Substitutions in a minibinder against a Tenacibaculum thioredoxin family protein

The target is a thioredoxin family protein from Tenacibaculum sp. SZ-18. Its site combines aromatic and aliphatic side chains with acidic and polar ones, spread over strands, helices and loops.

Target sequence: MYKTIFILLALICFNFSFSQNKDAILIKHALEKAQRENKHVFINYLSSSCKLSKKMETLMNTETFQKVFNTNYVVVNITVSKEETSEFVNCSNPVKTFGKSNCKPIQFPFWYVLNDEGNIIGTSFIDGNQNIGYPTKNNMESFLAIIKTTSDFTKINLELLSNFIQNKKDQQLYTSK

The binder has 75 residues and engages the site mainly through its first helix.

Starting sequence: SKPPSRVSFIILLAMMIRQIFLHQQGIKKTEEEKAELLRRMSSQVDNPEAKELIEQFVEDPSSLNIAKFIDVLLK

In silico complex, binder last:
Amino acid sequence: MYKTIFILLALICFNFSFSQNKDAILIKHALEKAQRENKHVFINYLSSSCKLSKKMETLMNTETFQKVFNTNYVVVNITVSKEETSEFVNCSNPVKTFGKSNCKPIQFPFWYVLNDEGNIIGTSFIDGNQNIGYPTKNNMESFLAIIKTTSDFTKINLELLSNFIQNKKDQQLYTSK
Amino acid sequence: SKPPSRVSFIILLAMMIRQIFLHQQGIKKTEEEKAELLRRMSSQVDNPEAKELIEQFVEDPSSLNIAKFIDVLLK
Repeated sequence: MYKTIFILLALICFNFSFSQNKDAILIKHALEKAQRENKHVFINYLSSSCKLSKKMETLMNTETFQKVFNTNYVVVNITVSKEETSEFVNCSNPVKTFGKSNCKPIQFPFWYVLNDEGNIIGTSFIDGNQNIGYPTKNNMESFLAIIKTTSDFTKINLELLSNFIQNKKDQQLYTSK
Repeated sequence: SKPPSRVSFIILLAMMIRQIFLHQQGIKKTEEEKAELLRRMSSQVDNPEAKELIEQFVEDPSSLNIAKFIDVLLK
């Protein structure tokens, strides 16, 4: 009798866990794929109401970009709704903030890189409580520095990615390695 | 206990990512700062095992493994 009740309670708890964590499933599937393909995982958090998040989503879904970028990354795009976005505040301040608890809105898009074991090896967050977000002319150097340290891209491939993102010429990315 | 909401998980993740960046820059936290960080991060989860992993993370941010943390949260 008690064993039957315990099994039923365990089944109920199990069902609740799986119904609420689709993002976690996406991340775990990406880690499995990254292990099979010997890649890292690039995870984007995107706001559906943010213009720069839409630019990032468009870039990551562009086939010619993917032919270069996805040779080194399994890409995951996680989109949060406009209604959810206002709830996201970052209350983790660096030591230089003596007043503490200066909560700031989380800036979207933000991203991080996992190795295939699940360790964070790179992030879009940088000095001064700033976020790279979508790579623009002004932060491209910071973006490429993190890509360089978290991938095996050559200097030529990094320049091709930069040129594609900045739209400086016809976007014919070469697939020859 | 219940797994955290999507909002709570993303808030917690953003705090972790910021702390990993600061750790990589060699920035040390006072014991008071660690206690406040622990309180804020632990408020996002109910699971005692998850609170223990957060405690380990606050002392050593290099200890974080996202796959392990997700597994604990989904128990």

Every structure and outcome here is computed, with effects judged by a predicted interface score and nothing measured in a laboratory. Each mutant is made from and compared with the current lead, initially the starting design. Substitutions always belong to the binder.

1. Problem: What does L13Q do in the first helix? Solution: The mutant is superior by the score. Leucine rests against target Y45 and Y112; glutamine keeps both contacts and hydrogen-bonds to both tyrosines. Its amide probably suits their hydroxyls better than a plain hydrocarbon does. L13Q is carried forward in the current lead.

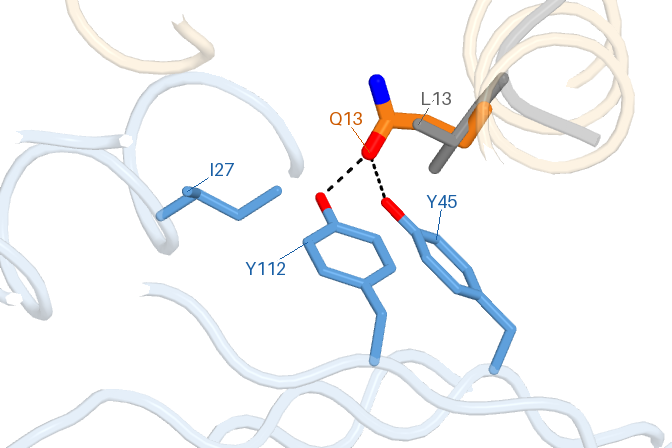
L13Q with target I27, Y45 and Y112, showing the old side chain in gray, the new in orange and target residues in blue. Only one of the repeated predictions is pictured each time, with dashes for its possible hydrogen bonds; the text counts only contacts that most of the models share.

2. Problem: How does R6Q, early in the first helix, fare? Solution: It is computed to be strongly unfavorable. Arginine forms salt bridges with target D23 and E84 and a hydrogen bond to the target T79 backbone. Glutamine meets only target S19, and the binder shifts, suggesting that the charged network anchors this end.

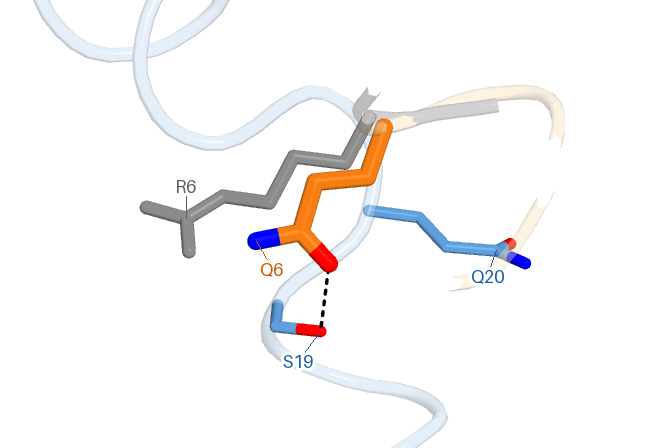
R6Q with target S19 and Q20, the old binder overlaid on the new pose.

3. Problem: What follows from P4T in the opening loop plus R18Q in the first helix? Solution: The score is essentially unchanged. Threonine only grazes target N21, where proline makes a backbone hydrogen bond. Glutamine, like arginine, leans on target F125, so that contact seems not to need a charge. Neither substitution is kept.

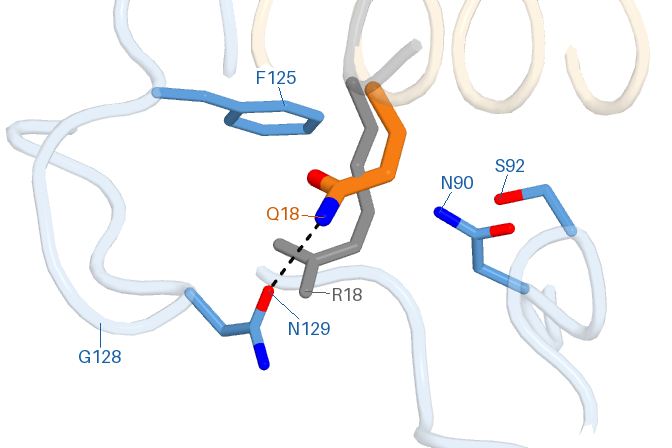
R18Q with target F125, G128 and N129.

4. Problem: What about P3M in the opening loop with A14V in the first helix? Solution: The pair is computed to be neutral. Position 3 trades target S19 and Q20 for N21. Valine adds target F125 to alanine's contacts with I106 and F110, but the binder shifts and sheds other contacts, perhaps cancelling any gain. The current lead stands.

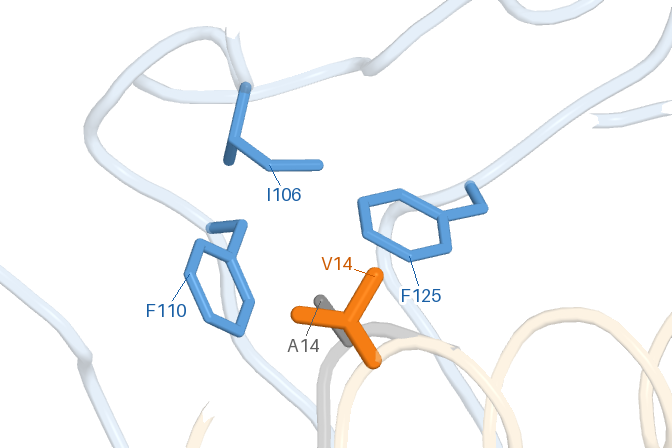
A14V with target I106, F110 and F125.

5. Problem: How does F21A, late in the first helix, compare? Solution: It scores about level and is not adopted. Phenylalanine covers target F125, I126 and D127, whereas alanine reaches only F125. Binder R18 and L22 gain contact with target G128, which may compensate for the missing ring.

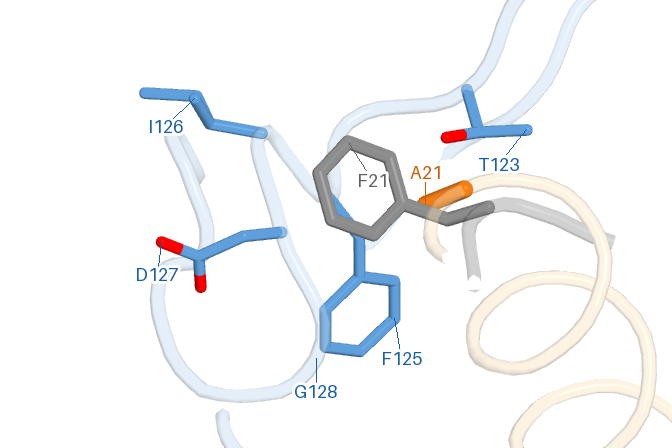
F21A with target F125, I126 and D127.

6. Problem: What happens with Q13L and, in the second helix, R39A? Solution: This mutant is inferior by the score. Leucine still touches target Y45 and Y112 but cannot hydrogen-bond to them. Position 39 has no stable target contact before or after, so undoing L13Q is the likely cause.

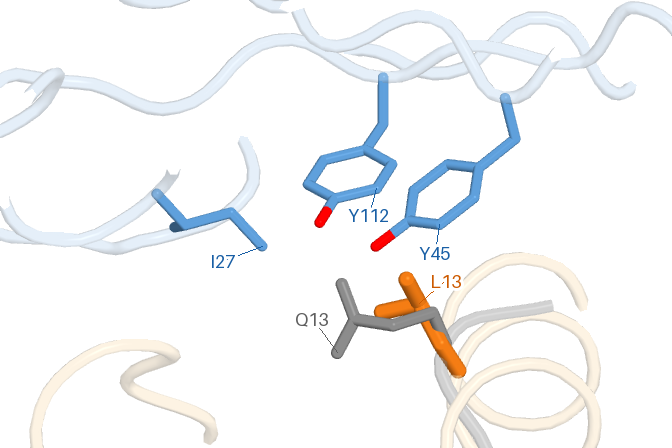
Q13L with target I27, Y45 and Y112.

7. Problem: What is the effect of F9Y in the first helix? Solution: By the score, it is far inferior. Phenylalanine nestles against target N21, D23, A24 and I27, while tyrosine only skims D23, A24, I27 and Y45. The added hydroxyl may keep the ring from seating.

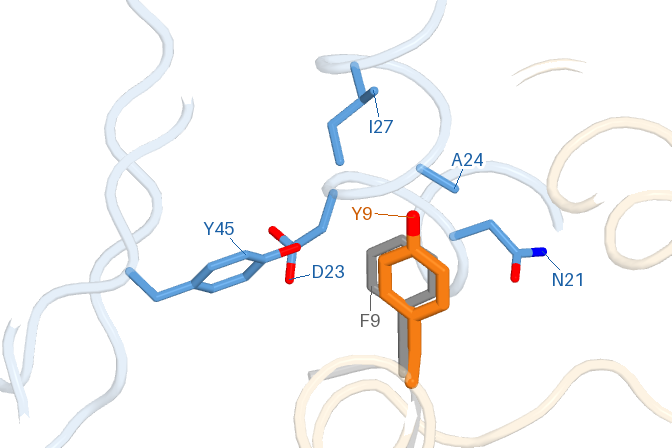
F9Y with target N21, D23, A24 and I27.

8. Problem: Where does R6S leave the design? Solution: The substitution is computed to be unfavorable. Serine hydrogen-bonds to target D23, but both salt bridges and the bond to the target T79 backbone disappear. A short, neutral side chain apparently replaces only part of arginine's network.

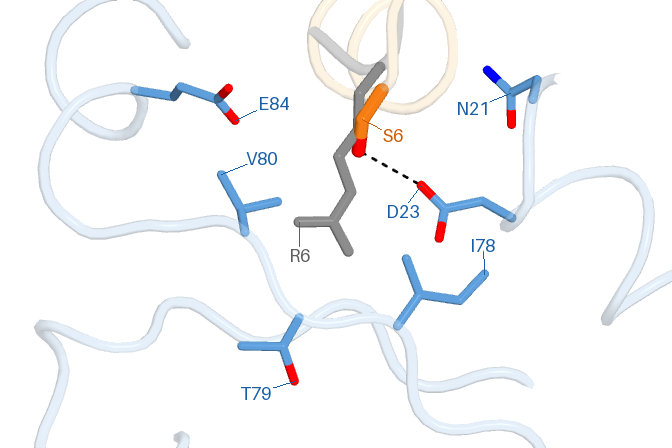
R6S with target D23, T79 and E84.

9. Problem: What does R6Y do at the same position? Solution: The mutant is far inferior by the score. Tyrosine contacts and hydrogen-bonds to target N21 instead of engaging D23, T79 and E84, and the binder moves. Aromatic bulk seems a poor substitute for positive charge here.

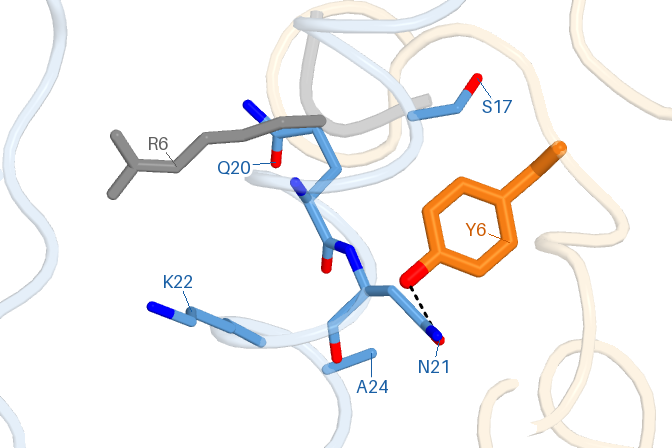
R6Y with target Q20, N21 and K22, the old binder overlaid on the new pose.

10. Problem: How does F9L fare? Solution: It is computed to be unfavorable. Of phenylalanine's partners, target N21, D23, A24 and I27, leucine merely brushes A24. Hydrophobicity alone appears insufficient; together with F9Y, this points to a close fit around the unmodified ring.

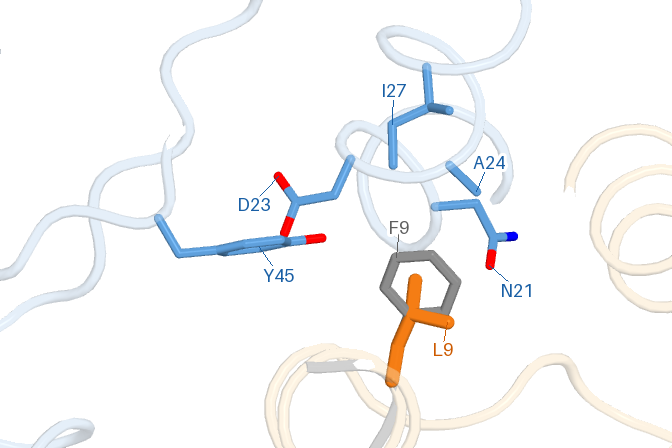
F9L with target N21, D23, A24 and I27.

11. Problem: What results from the neighboring substitutions R6K and V7A? Solution: The computed effect is strongly unfavorable. Lysine retains the bonds to target D23 and T79 but touches E84 without a salt bridge. Alanine keeps target F88 and loses E87, while binder Q13 loses its hydrogen bond to target Y45. Arginine's broad, charged tip may span both acids better, but the cost cannot be divided between the substitutions.

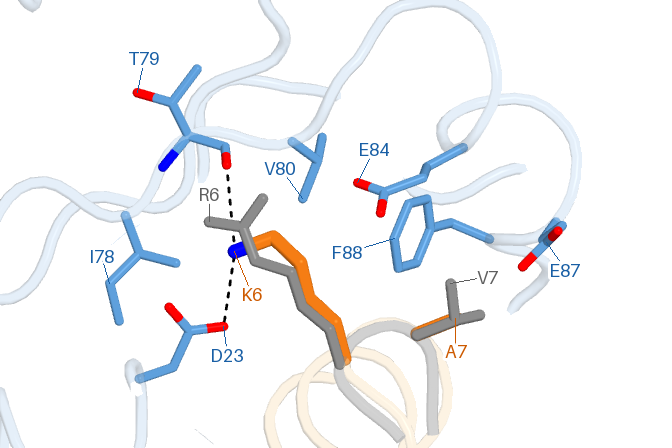
R6K and V7A with target D23, T79, E84, E87 and F88.

12. Problem: How does Q13F perform alongside E36R in the second helix? Solution: The pair is far inferior by the score. Phenylalanine loses the hydrogen bonds to target Y45 and Y112 and hardly meets either ring. Arginine gives up glutamate's contacts with target N93 and P94. Either loss could contribute.

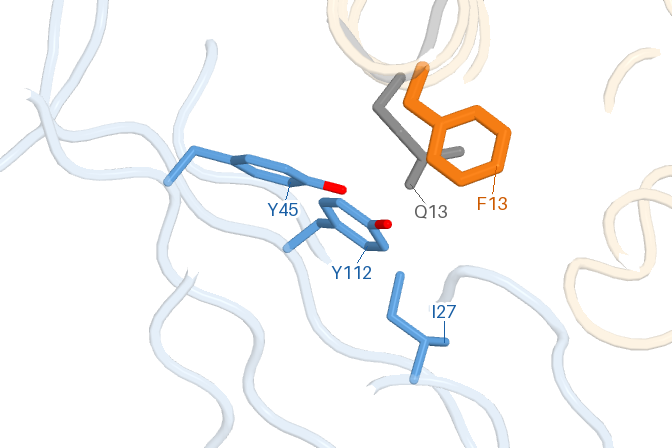
Q13F with target I27, Y45 and Y112.

13. Problem: What do I20E and F21L do late in the first helix? Solution: Together they are computed to be highly unfavorable. The binder sits differently: position 20 leaves target I120 for P94 and N129, and position 21 leaves target F125, I126 and D127 to graze P94. Since F21A is tolerated, placing a charge at a hydrophobic contact is the likelier cause, though I20E is not tested alone.

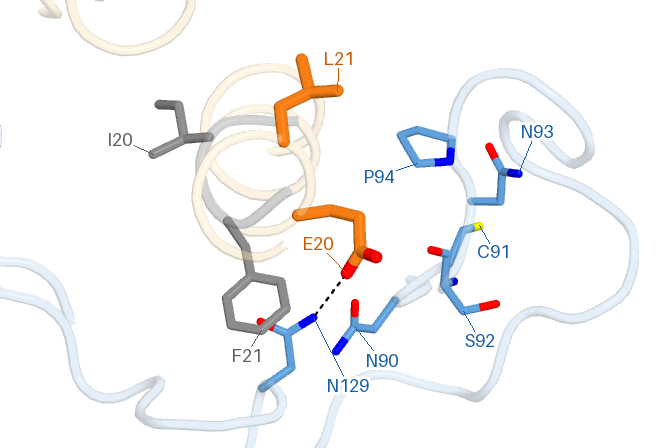
I20E and F21L with target P94 and N129, the old binder overlaid on the new pose.

14. Problem: What comes of combining V7K with F9Q? Solution: The score ranks this mutant as far inferior. Lysine gains a salt bridge to target E87 but loses valine's contact with F88. Glutamine swaps the ring's packing for hydrogen bonds to target N21 and the Q20 backbone. The new polar bonds apparently cannot repay the lost hydrophobic contacts.

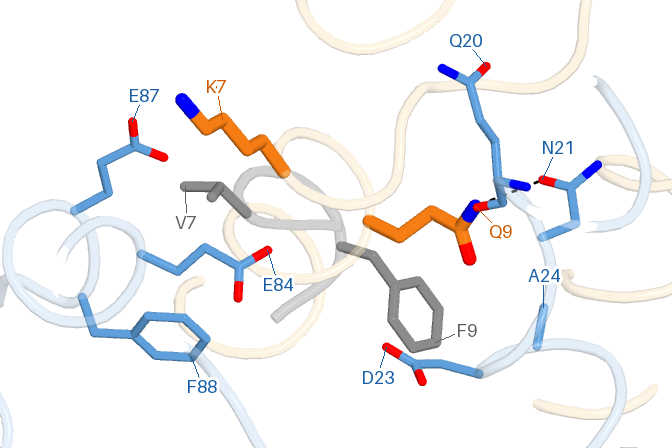
V7K and F9Q with target Q20, N21, E87 and F88.

15. Problem: How do I11M and A14Y fare in the middle of the first helix? Solution: They are computed to be favorable, and both enter the current lead. Methionine keeps isoleucine's contact with target F88 and adds I106. Tyrosine keeps alanine's contacts with target I106 and F110 and adds F125. Fuller coverage of this hydrophobic patch plausibly helps, but neither substitution is isolated, and the A14V mutant reaches F125 without a net gain.

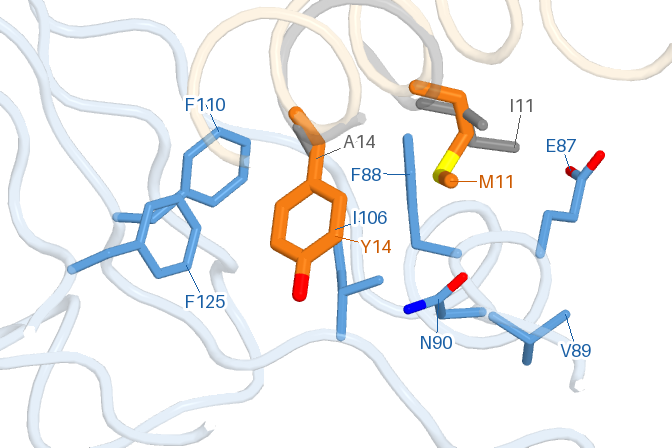
I11M and A14Y with target F88, I106, F110 and F125.

The best design overall carries I11M, L13Q and A14Y. It is far superior to the start by the score, and its interface is predicted with confidence.

Final sequence: SKPPSRVSFIMLQYMMIRQIFLHQQGIKKTEEEKAELLRRMSSQVDNPEAKELIEQFVEDPSSLNIAKFIDVLLK

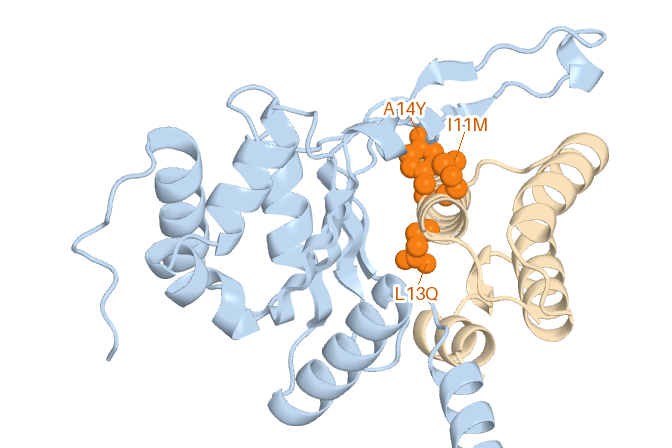
The final complex, with the target pale blue, the binder pale orange and side chains that differ from the start as orange spheres.

The predictions favor a first helix with arginine at 6 to bridge target D23 and E84, phenylalanine at 9 against target A24 and I27, and glutamine at 13 to bond with target Y45 and Y112. They also favor binder M11 and Y14 together over target F88, I106, F110 and F125, and probably nonpolar residues at binder positions 7 and 20. Binder I10, I17, I66 and I70 add hydrophobic contacts and D71 pairs with target K28, though none is tested. Binder positions 3, 4, 18 and 21 appear more tolerant. The predictions argue against replacing R6, altering the F9 ring, making position 13 nonpolar or, less certainly, putting charges at 7 and 20.